Changing a nanobody against Escherichia coli YraN

The target was the UPF0102 protein YraN from Escherichia coli O8.

Target sequence: MATVPTRSGSPRQLTTKQTGDAWEVQARRWLEGKGLRFVAANVNERGGEIDLIMREGRTTVFVEVRYRRSVLYGGAAASVTRSKQHKLLQTARLWLARHNGSFDTVDCRFDVVAFTGNEVEWIKDAFNDHS

Starting nanobody, numbered sequentially along the chain: EVQLVESGGGLVQPGRSLTLSCAASGFTISDYLSGWYRQAPGKQRELVAAILQGAISYADSVKGRFTISRDNAKNSIYLQMNSLRPEDTALYYCAAQRANGNTFQSYWGQGTQVTVSS

Backbone model:
């Protein structure tokens, strides 16, 4: 497995231009170990990027992956700014529309997975369009 | 017994290069998110570079100057550090981490000192 499948679909070794963040790969493995299914990674829509799209049962889960640099940033949800949340919501809306869906027709949520050197924090439903 | 052993640190002048090595034993390093972290005195430990499968992450402050690589045959990772600056001075740690269902397993080395000064 590699981060390659985003655009080219090629499994060949790639350089920084095909970069998935190594922590995104780790988050995918963590979530797969929790029973979620992988849908897509590094999804780009008009000025925004979603790190991971997963499924938990019928629910489509949009995942923001973070590596916390300092204890001063607090919890994972506190480190996702409202501006970033807005961009993630817009990107998710466009992705859903491309797949014949919308926030009104698809069960979905936004999660954050945050790593430190020794811990993982998974915040389900970390924000939404009403937050 | 699981071990990570760092080597290659030292005292160098600004602008010079160093290569750090980390040899793993007791596990297969390529199965783990492996990388380099550093801690300067009075600072929090921070990521420098990490690799998992084909994905690589770098801290913004080292991007373009540092390169992580992995040699599976030697069960080792390396950090090539070019254009070193005084702010790169820190204790550099090798670490390997793996998600394991409901746990997040981490192994850490003891660190190797890098000092960049005139």
């Amino acid at each position: 497995m590699a981060t390659v499948p985003t655009r080219s679909g090629s499994p060949r070794q790639l350089t920084t231009k095909q970069t998935g963040d190594a922590w995104e790969v780790q988050a995918r493995r963590w979530l797969e170990g929790k029973g979620l299914r992988f849908v897509a990674a590094n999804v780009n829509e008009r000025g925004g990027e979603i790190d991971l799209i997963m499924r938990e049962g019928r629910t489509t889960v949009f995942v923001e992956v973070r590596y916390r640099r300092s204890v001063l940033y607090g919890g994972a949800a506190a480190s996702v700014t409202r501006s970033k949340q807005h961009k993630l919501l817009q990107t998710a809306r466009l992705w859903l529309a491309r797949h014949n869906g919308s926030f009104d027709t698809v069960d979905c949520r936004f999660d954050v997975v945050a790593f430190t050197g020794n811990e993982v924090e998974w915040i389900k439903d970390a924000f939404n369009d009403h937050s | 017994e699981v071990q990570l052993v760092e080597s290659g640190g030292g005292l160098v002048q600004p602008g010079r290069s160093l290569t750090l090595s980390c040899a793993a034993s007791g596990f297969t390093i390529s199965d783990y998110l492996s990388g380099w972290y550093r801690q300067a005195p009075g600072k929090q430990r921070e990521l420098v570079a990490a690799i998992l499968q084909g994905a690589i992450s770098y801290a913004d402050s080292v991007k373009g100057r540092f390169t992580i690589s992995r040699d599976n045959a030697k069960n080792s990772i390396y950090l090539q550090m070019n254009s070193l600056r005084p702010e790169d001075t820190a204790l550099y740690y090798c670490a390997a981490q793996r998600a394991n269902g409901n746990t997040f397993q981490s192994y850490w080395g003891q660190g190797t000192q890098v000092t960049v000064s005139s």

All structures and binding outcomes here were computed, and none was measured.

The first candidate carried S57K in CDR2, where the serine had hydrogen-bonded to target D21 and the backbone of A22. It ranked about level with the starting design, which remained the parent sequence, the one on which further changes were made. The lysine formed a salt bridge with D21, but binder Y37 and L47 lost contacts, possibly cancelling the benefit.

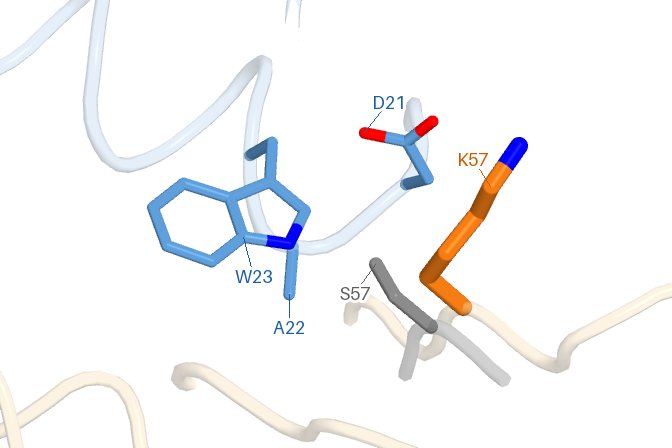
S57K beside target D21, A22 and W23, with the old side chain gray, the new one orange and target residues blue. These views use one predicted model apiece and draw its polar contacts as dashes; only those that persist from model to model count as bonds in the text.

The next candidate paired S57K with F104L in CDR3, where the phenylalanine had rested against target F115, N118, E119 and V120. The pair ranked better and became the parent sequence. L104 touched target W23, F115 and N118, and new backbone hydrogen bonds joined it to N118 and binder N102 to target V120. Since S57K alone had been neutral, the smaller leucine probably made the difference, perhaps by letting the backbones meet.

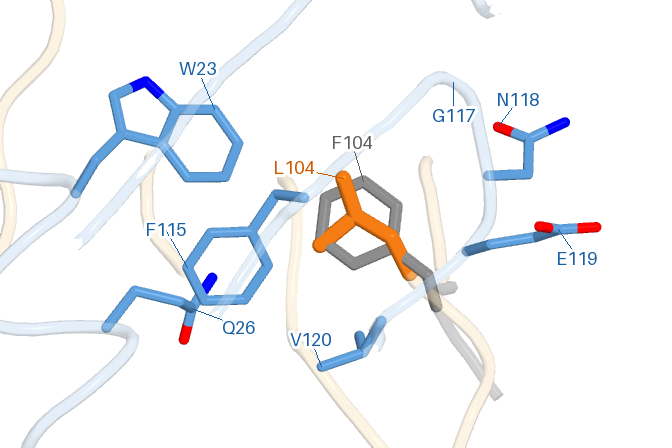
F104L near target W23, F115, N118 and V120, with the old binder laid onto the new pose.

L52Y replaced a CDR2 leucine that lay along the target helix at A22, V25, Q26 and R29. The change was predicted to be tolerated, but was not kept. Tyrosine held those contacts except R29, which traded a hydrogen bond with binder D31 for one with Q53, apparently an even exchange.

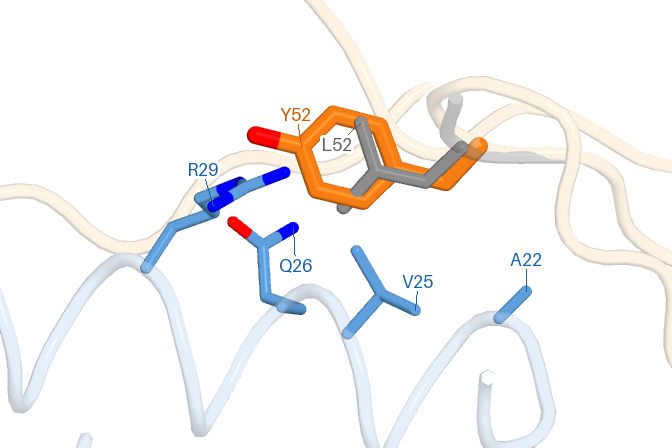
L52Y with target A22, V25, Q26 and R29.

In CDR3, N100S altered a residue that only grazed target W30. The ranking held steady, as did the parent sequence. Serine was equally peripheral, suggesting that neither side chain contributed much.

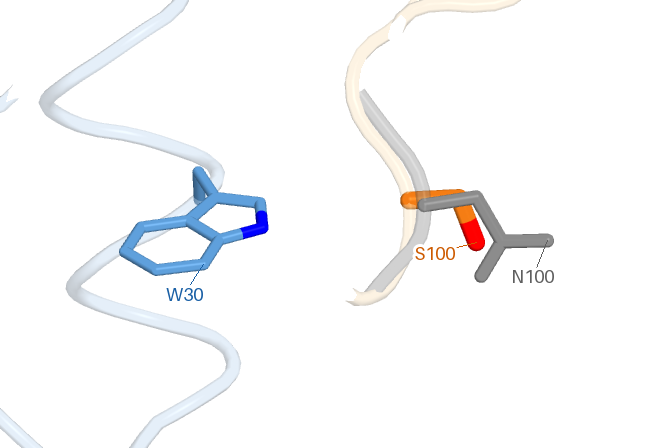
N100S beside target W30.

I56Y in CDR2 came together with G101V in CDR3. I56 had touched target Q18 and bonded backbone to backbone with G20, while the G101 backbone had hydrogen-bonded to target W30. Predicted to be harmless but no help, the pair was left behind. The Y56 backbone bonded to target A22 instead, and that of V101 to W30 and K34. Reliance on backbone atoms may explain why larger side chains were accepted.

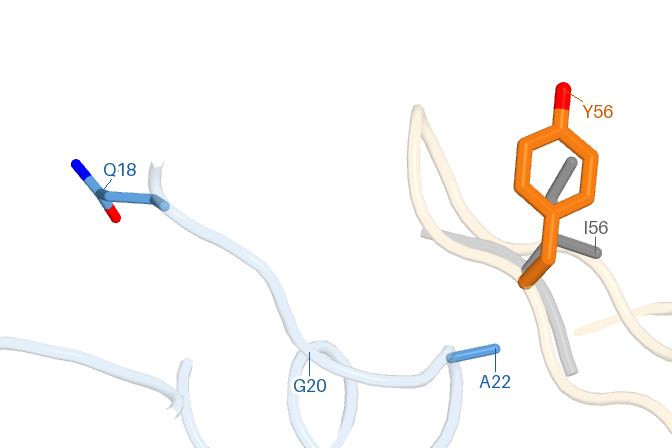
I56Y with target Q18, G20 and A22.

N102G removed the side chain from the CDR3 residue whose backbone paired with target V120. This candidate ranked worse and was dropped. The nanobody shifted on the target, and the glycine backbone bonded to target W30 instead. Glycine's flexibility may have loosened the loop shape that supported the original pairing.

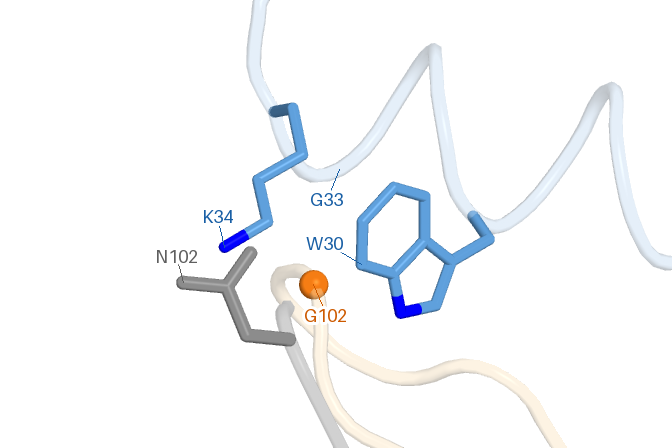
N102G near target W30, G33 and K34, with the old binder laid onto the new pose.

N102M put methionine in place of the same asparagine, the backbone partner of target V120. A far weaker binder was expected, and the parent sequence stayed. The nanobody could not be placed reliably, so there were no contacts to explain the loss.

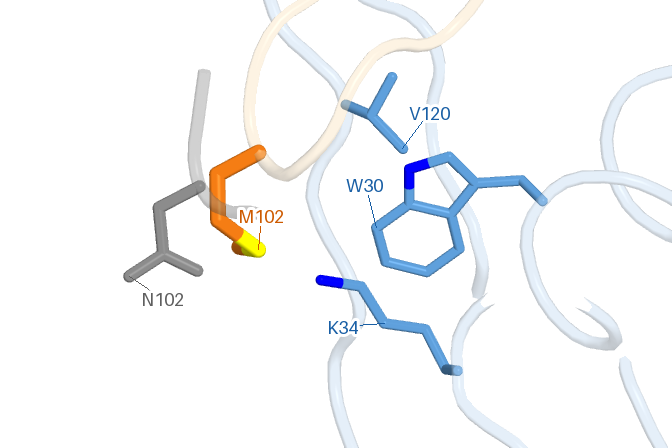
N102M with target W30, K34 and V120.

N102F gave that partner of target V120 an aromatic ring. It was predicted to be severely damaging and was discarded. Again no dependable arrangement emerged. Together with methionine, this suggested that large hydrophobic side chains suited this part of the loop poorly.

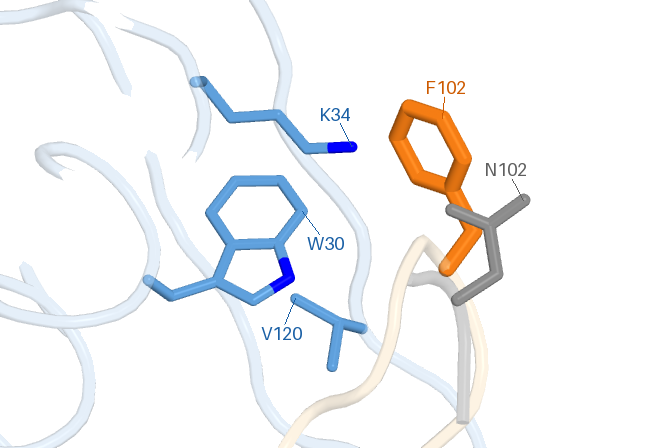
N102F with target W30, K34 and V120.

In CDR1, L33M changed a leucine that sat against target A22, W23 and Q26. The candidate ranked much like the parent sequence and did not replace it. Methionine lost Q26 but still covered A22 and W23, so a similarly hydrophobic side chain seemed sufficient.

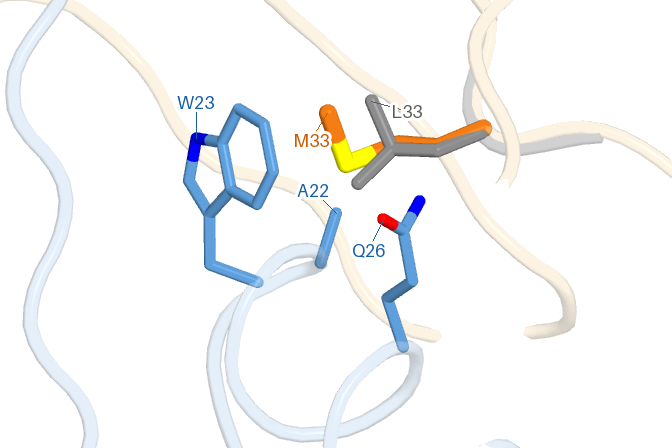
L33M with target A22, W23 and Q26.

K57H exchanged the CDR2 lysine that formed the salt bridge with target D21. It was predicted to be advantageous and entered the parent sequence. Histidine hydrogen-bonded to target D21 and Y67 and lay against W23, while binder L47 gained contact with W23 and Y67. A compact polar ring probably suited this mix of acidic and aromatic neighbors better than a long charged chain.

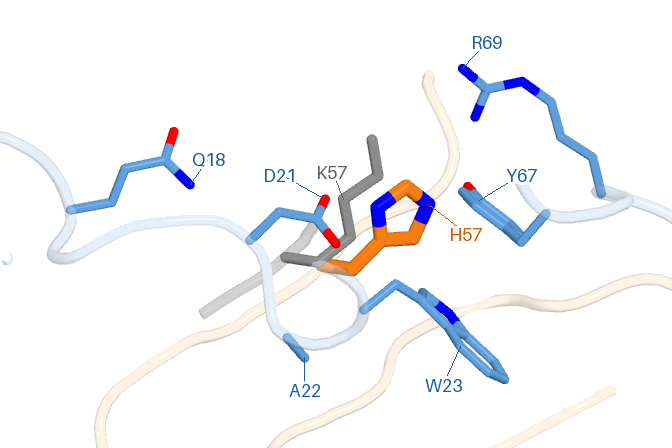
K57H among target D21, W23, Y67 and R69.

Q97F changed a CDR3 glutamine whose backbone hydrogen-bonded to target Q26. The candidate was expected to be a weaker binder, so glutamine stayed. Phenylalanine preserved the bond and reached target W23, but binder L47 and L104 both lost contact with that tryptophan. The new ring may have displaced more useful packing.

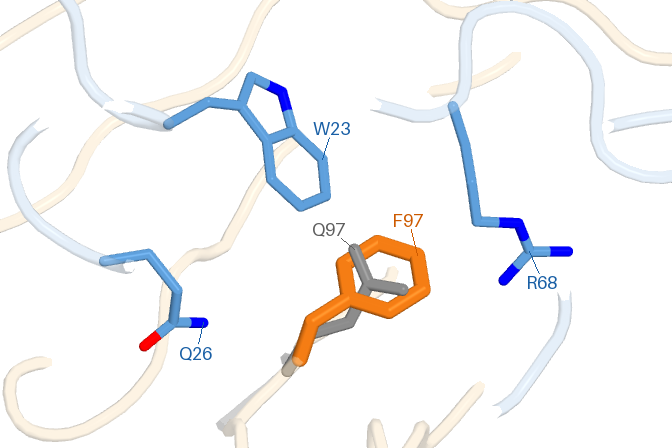
Q97F with target W23, Q26 and R68.

T103M lengthened a CDR3 residue at the fringe of target N118, E119 and V120. It was predicted to be harmful and was not adopted. Methionine remained just as marginal there, and the binder framework even gained contacts with target S70 and V71, so the contacts did not explain the result.

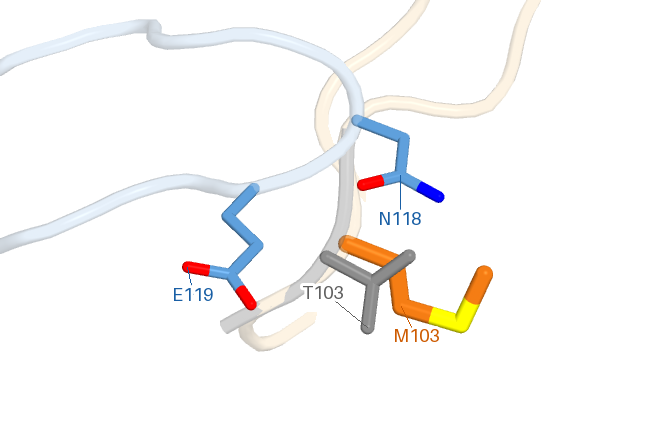
T103M beside target N118 and E119.

In CDR2, Q53Y replaced a glutamine that leaned on target V25. The ranking hardly moved, and the parent sequence stood. Tyrosine kept V25 and added packing and a hydrogen bond with target R29, a gain perhaps offset by binder L47 losing target W23.

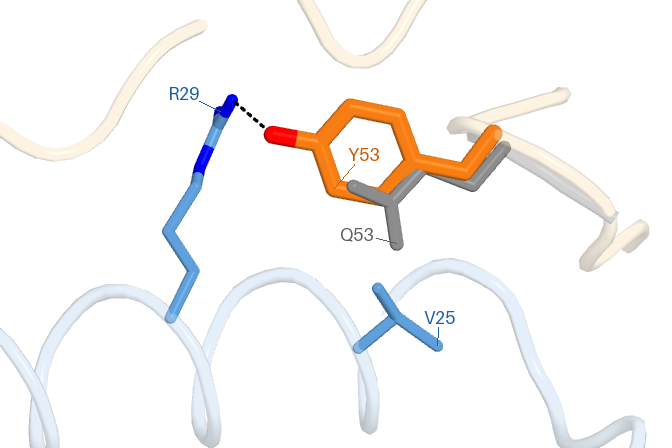
Q53Y with target V25 and R29.

Q53E gave the same neighbor of target V25 a negative charge. This candidate ranked slightly better and became the parent sequence. Glutamate still touched V25 and formed salt bridges with target R28 and R29. Charge pairing was the likely benefit, and it is often modest on a surface where water competes.

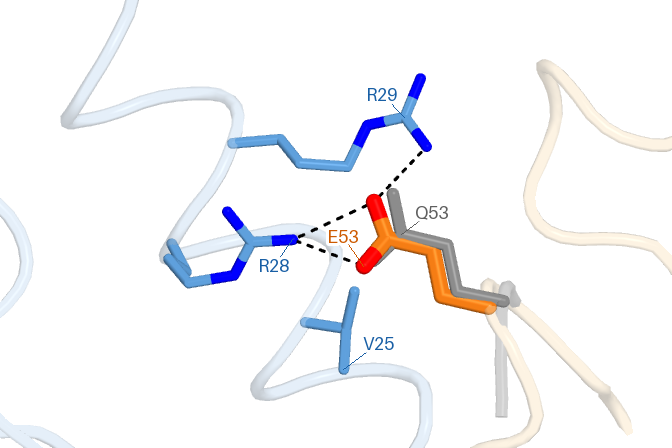
Q53E near target V25, R28 and R29, with the old binder laid onto the new pose.

Another candidate combined H57R with L104F. In the parent sequence, H57 hydrogen-bonded to target D21 and touched W23, while L104 met target W23, F115 and N118. The combination ranked worse and was set aside. Arginine made a salt bridge with D21, but phenylalanine lacked the W23 contact, and the backbone bonds to target N118 and V120 disappeared. That fitted the earlier preference for leucine, although neither change could be blamed alone.

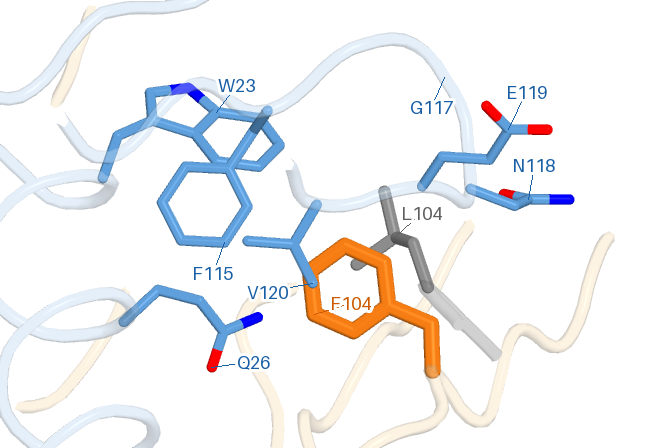
L104F among target W23, F115, N118 and V120.

L52Y was then paired with N102D. The leucine had contacted target V25, Q26 and R29, and the asparagine had paired with the target backbone at V120. The changes were predicted to be tolerated, without a gain, and neither was retained. Tyrosine added target A22, while binder E53 lost its salt bridge to R28. Aspartate kept the V120 bond, plausibly because it resembles asparagine in size and shape.

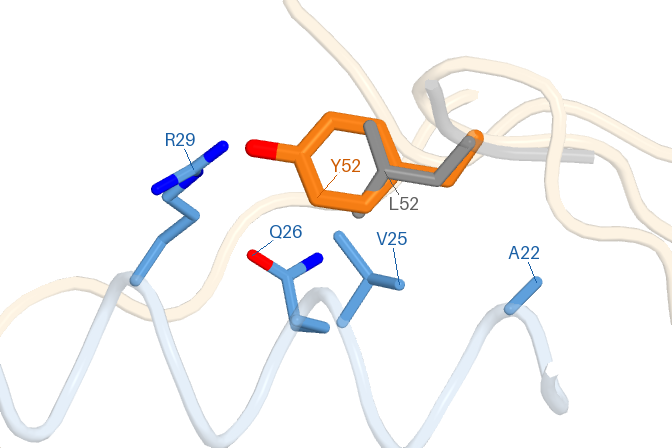
L52Y beside target A22, V25, Q26 and R29.

L104W enlarged the CDR3 leucine lodged among target W23, F115 and N118. The prediction was for a weaker binder, and leucine stayed. Tryptophan kept those contacts and also reached target Q26, E119 and V120, but binder D31, L33 and Q97 lost contacts with the target helix. Its bulk may have bought local contact at the expense of the wider fit.

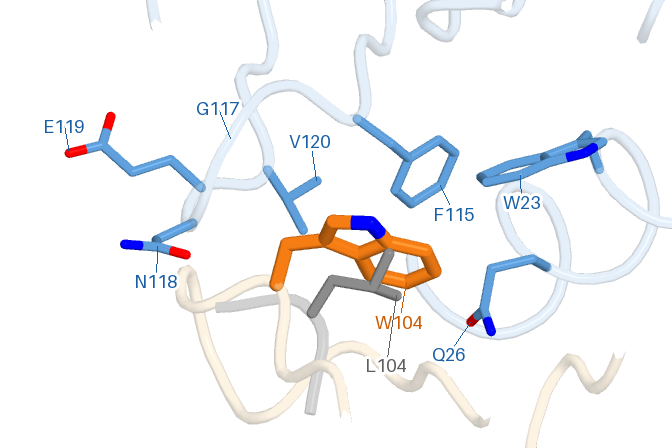
L104W among target W23, Q26, F115, N118, E119 and V120.

A50D, at a CDR2 alanine that just brushed target A22, was combined with L104S, at the leucine touching target W23, F115 and N118. This candidate ranked far worse and was rejected. No trustworthy complex was predicted. Burying a charge or losing hydrophobic packing could each have contributed, but their effects could not be separated.

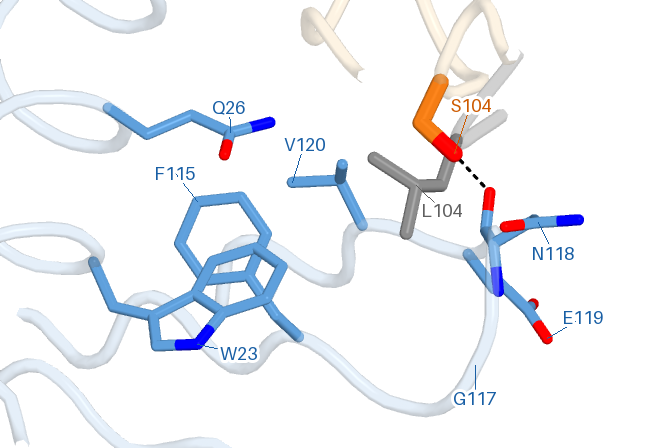
L104S with target W23, F115, N118 and V120.

The best design overall carried Q53E, S57H and F104L relative to the start. It ranked far better than the starting nanobody, and its interface was predicted with moderate confidence.

Final sequence: EVQLVESGGGLVQPGRSLTLSCAASGFTISDYLSGWYRQAPGKQRELVAAILEGAIHYADSVKGRFTISRDNAKNSIYLQMNSLRPEDTALYYCAAQRANGNTLQSYWGQGTQVTVSS

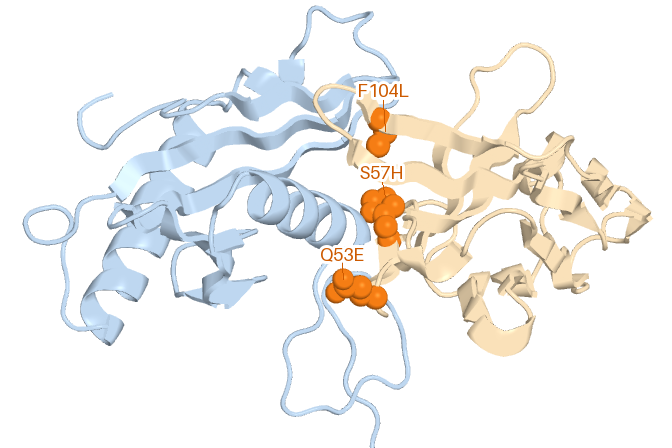
The whole final complex, with the target pale blue, the binder pale orange and side chains that differ from the start as orange spheres.

Against YraN, the predictions favored a binder that covered the target helix from A22 to W30 while pairing its CDR3 backbone with target N118 and V120. At binder position 104 they favored a medium hydrophobic side chain, leucine, against target W23 and F115. They preferred histidine at 57, beside target D21 and W23, and more slightly an acid at 53, facing target R28 and R29. Position 102 suited a short polar residue, asparagine or apparently aspartate. Binder leucines 33 and 52 supplied packing along the helix, with methionine and tyrosine respectively tolerated.

The predictions disfavored glycine and especially large hydrophobic residues at binder position 102, along with aromatic bulk at 97 or 104, methionine at 103, and aspartate at 50 combined with serine at 104. Added contacts were not enough in themselves, particularly when they came at the cost of existing ones along the target helix.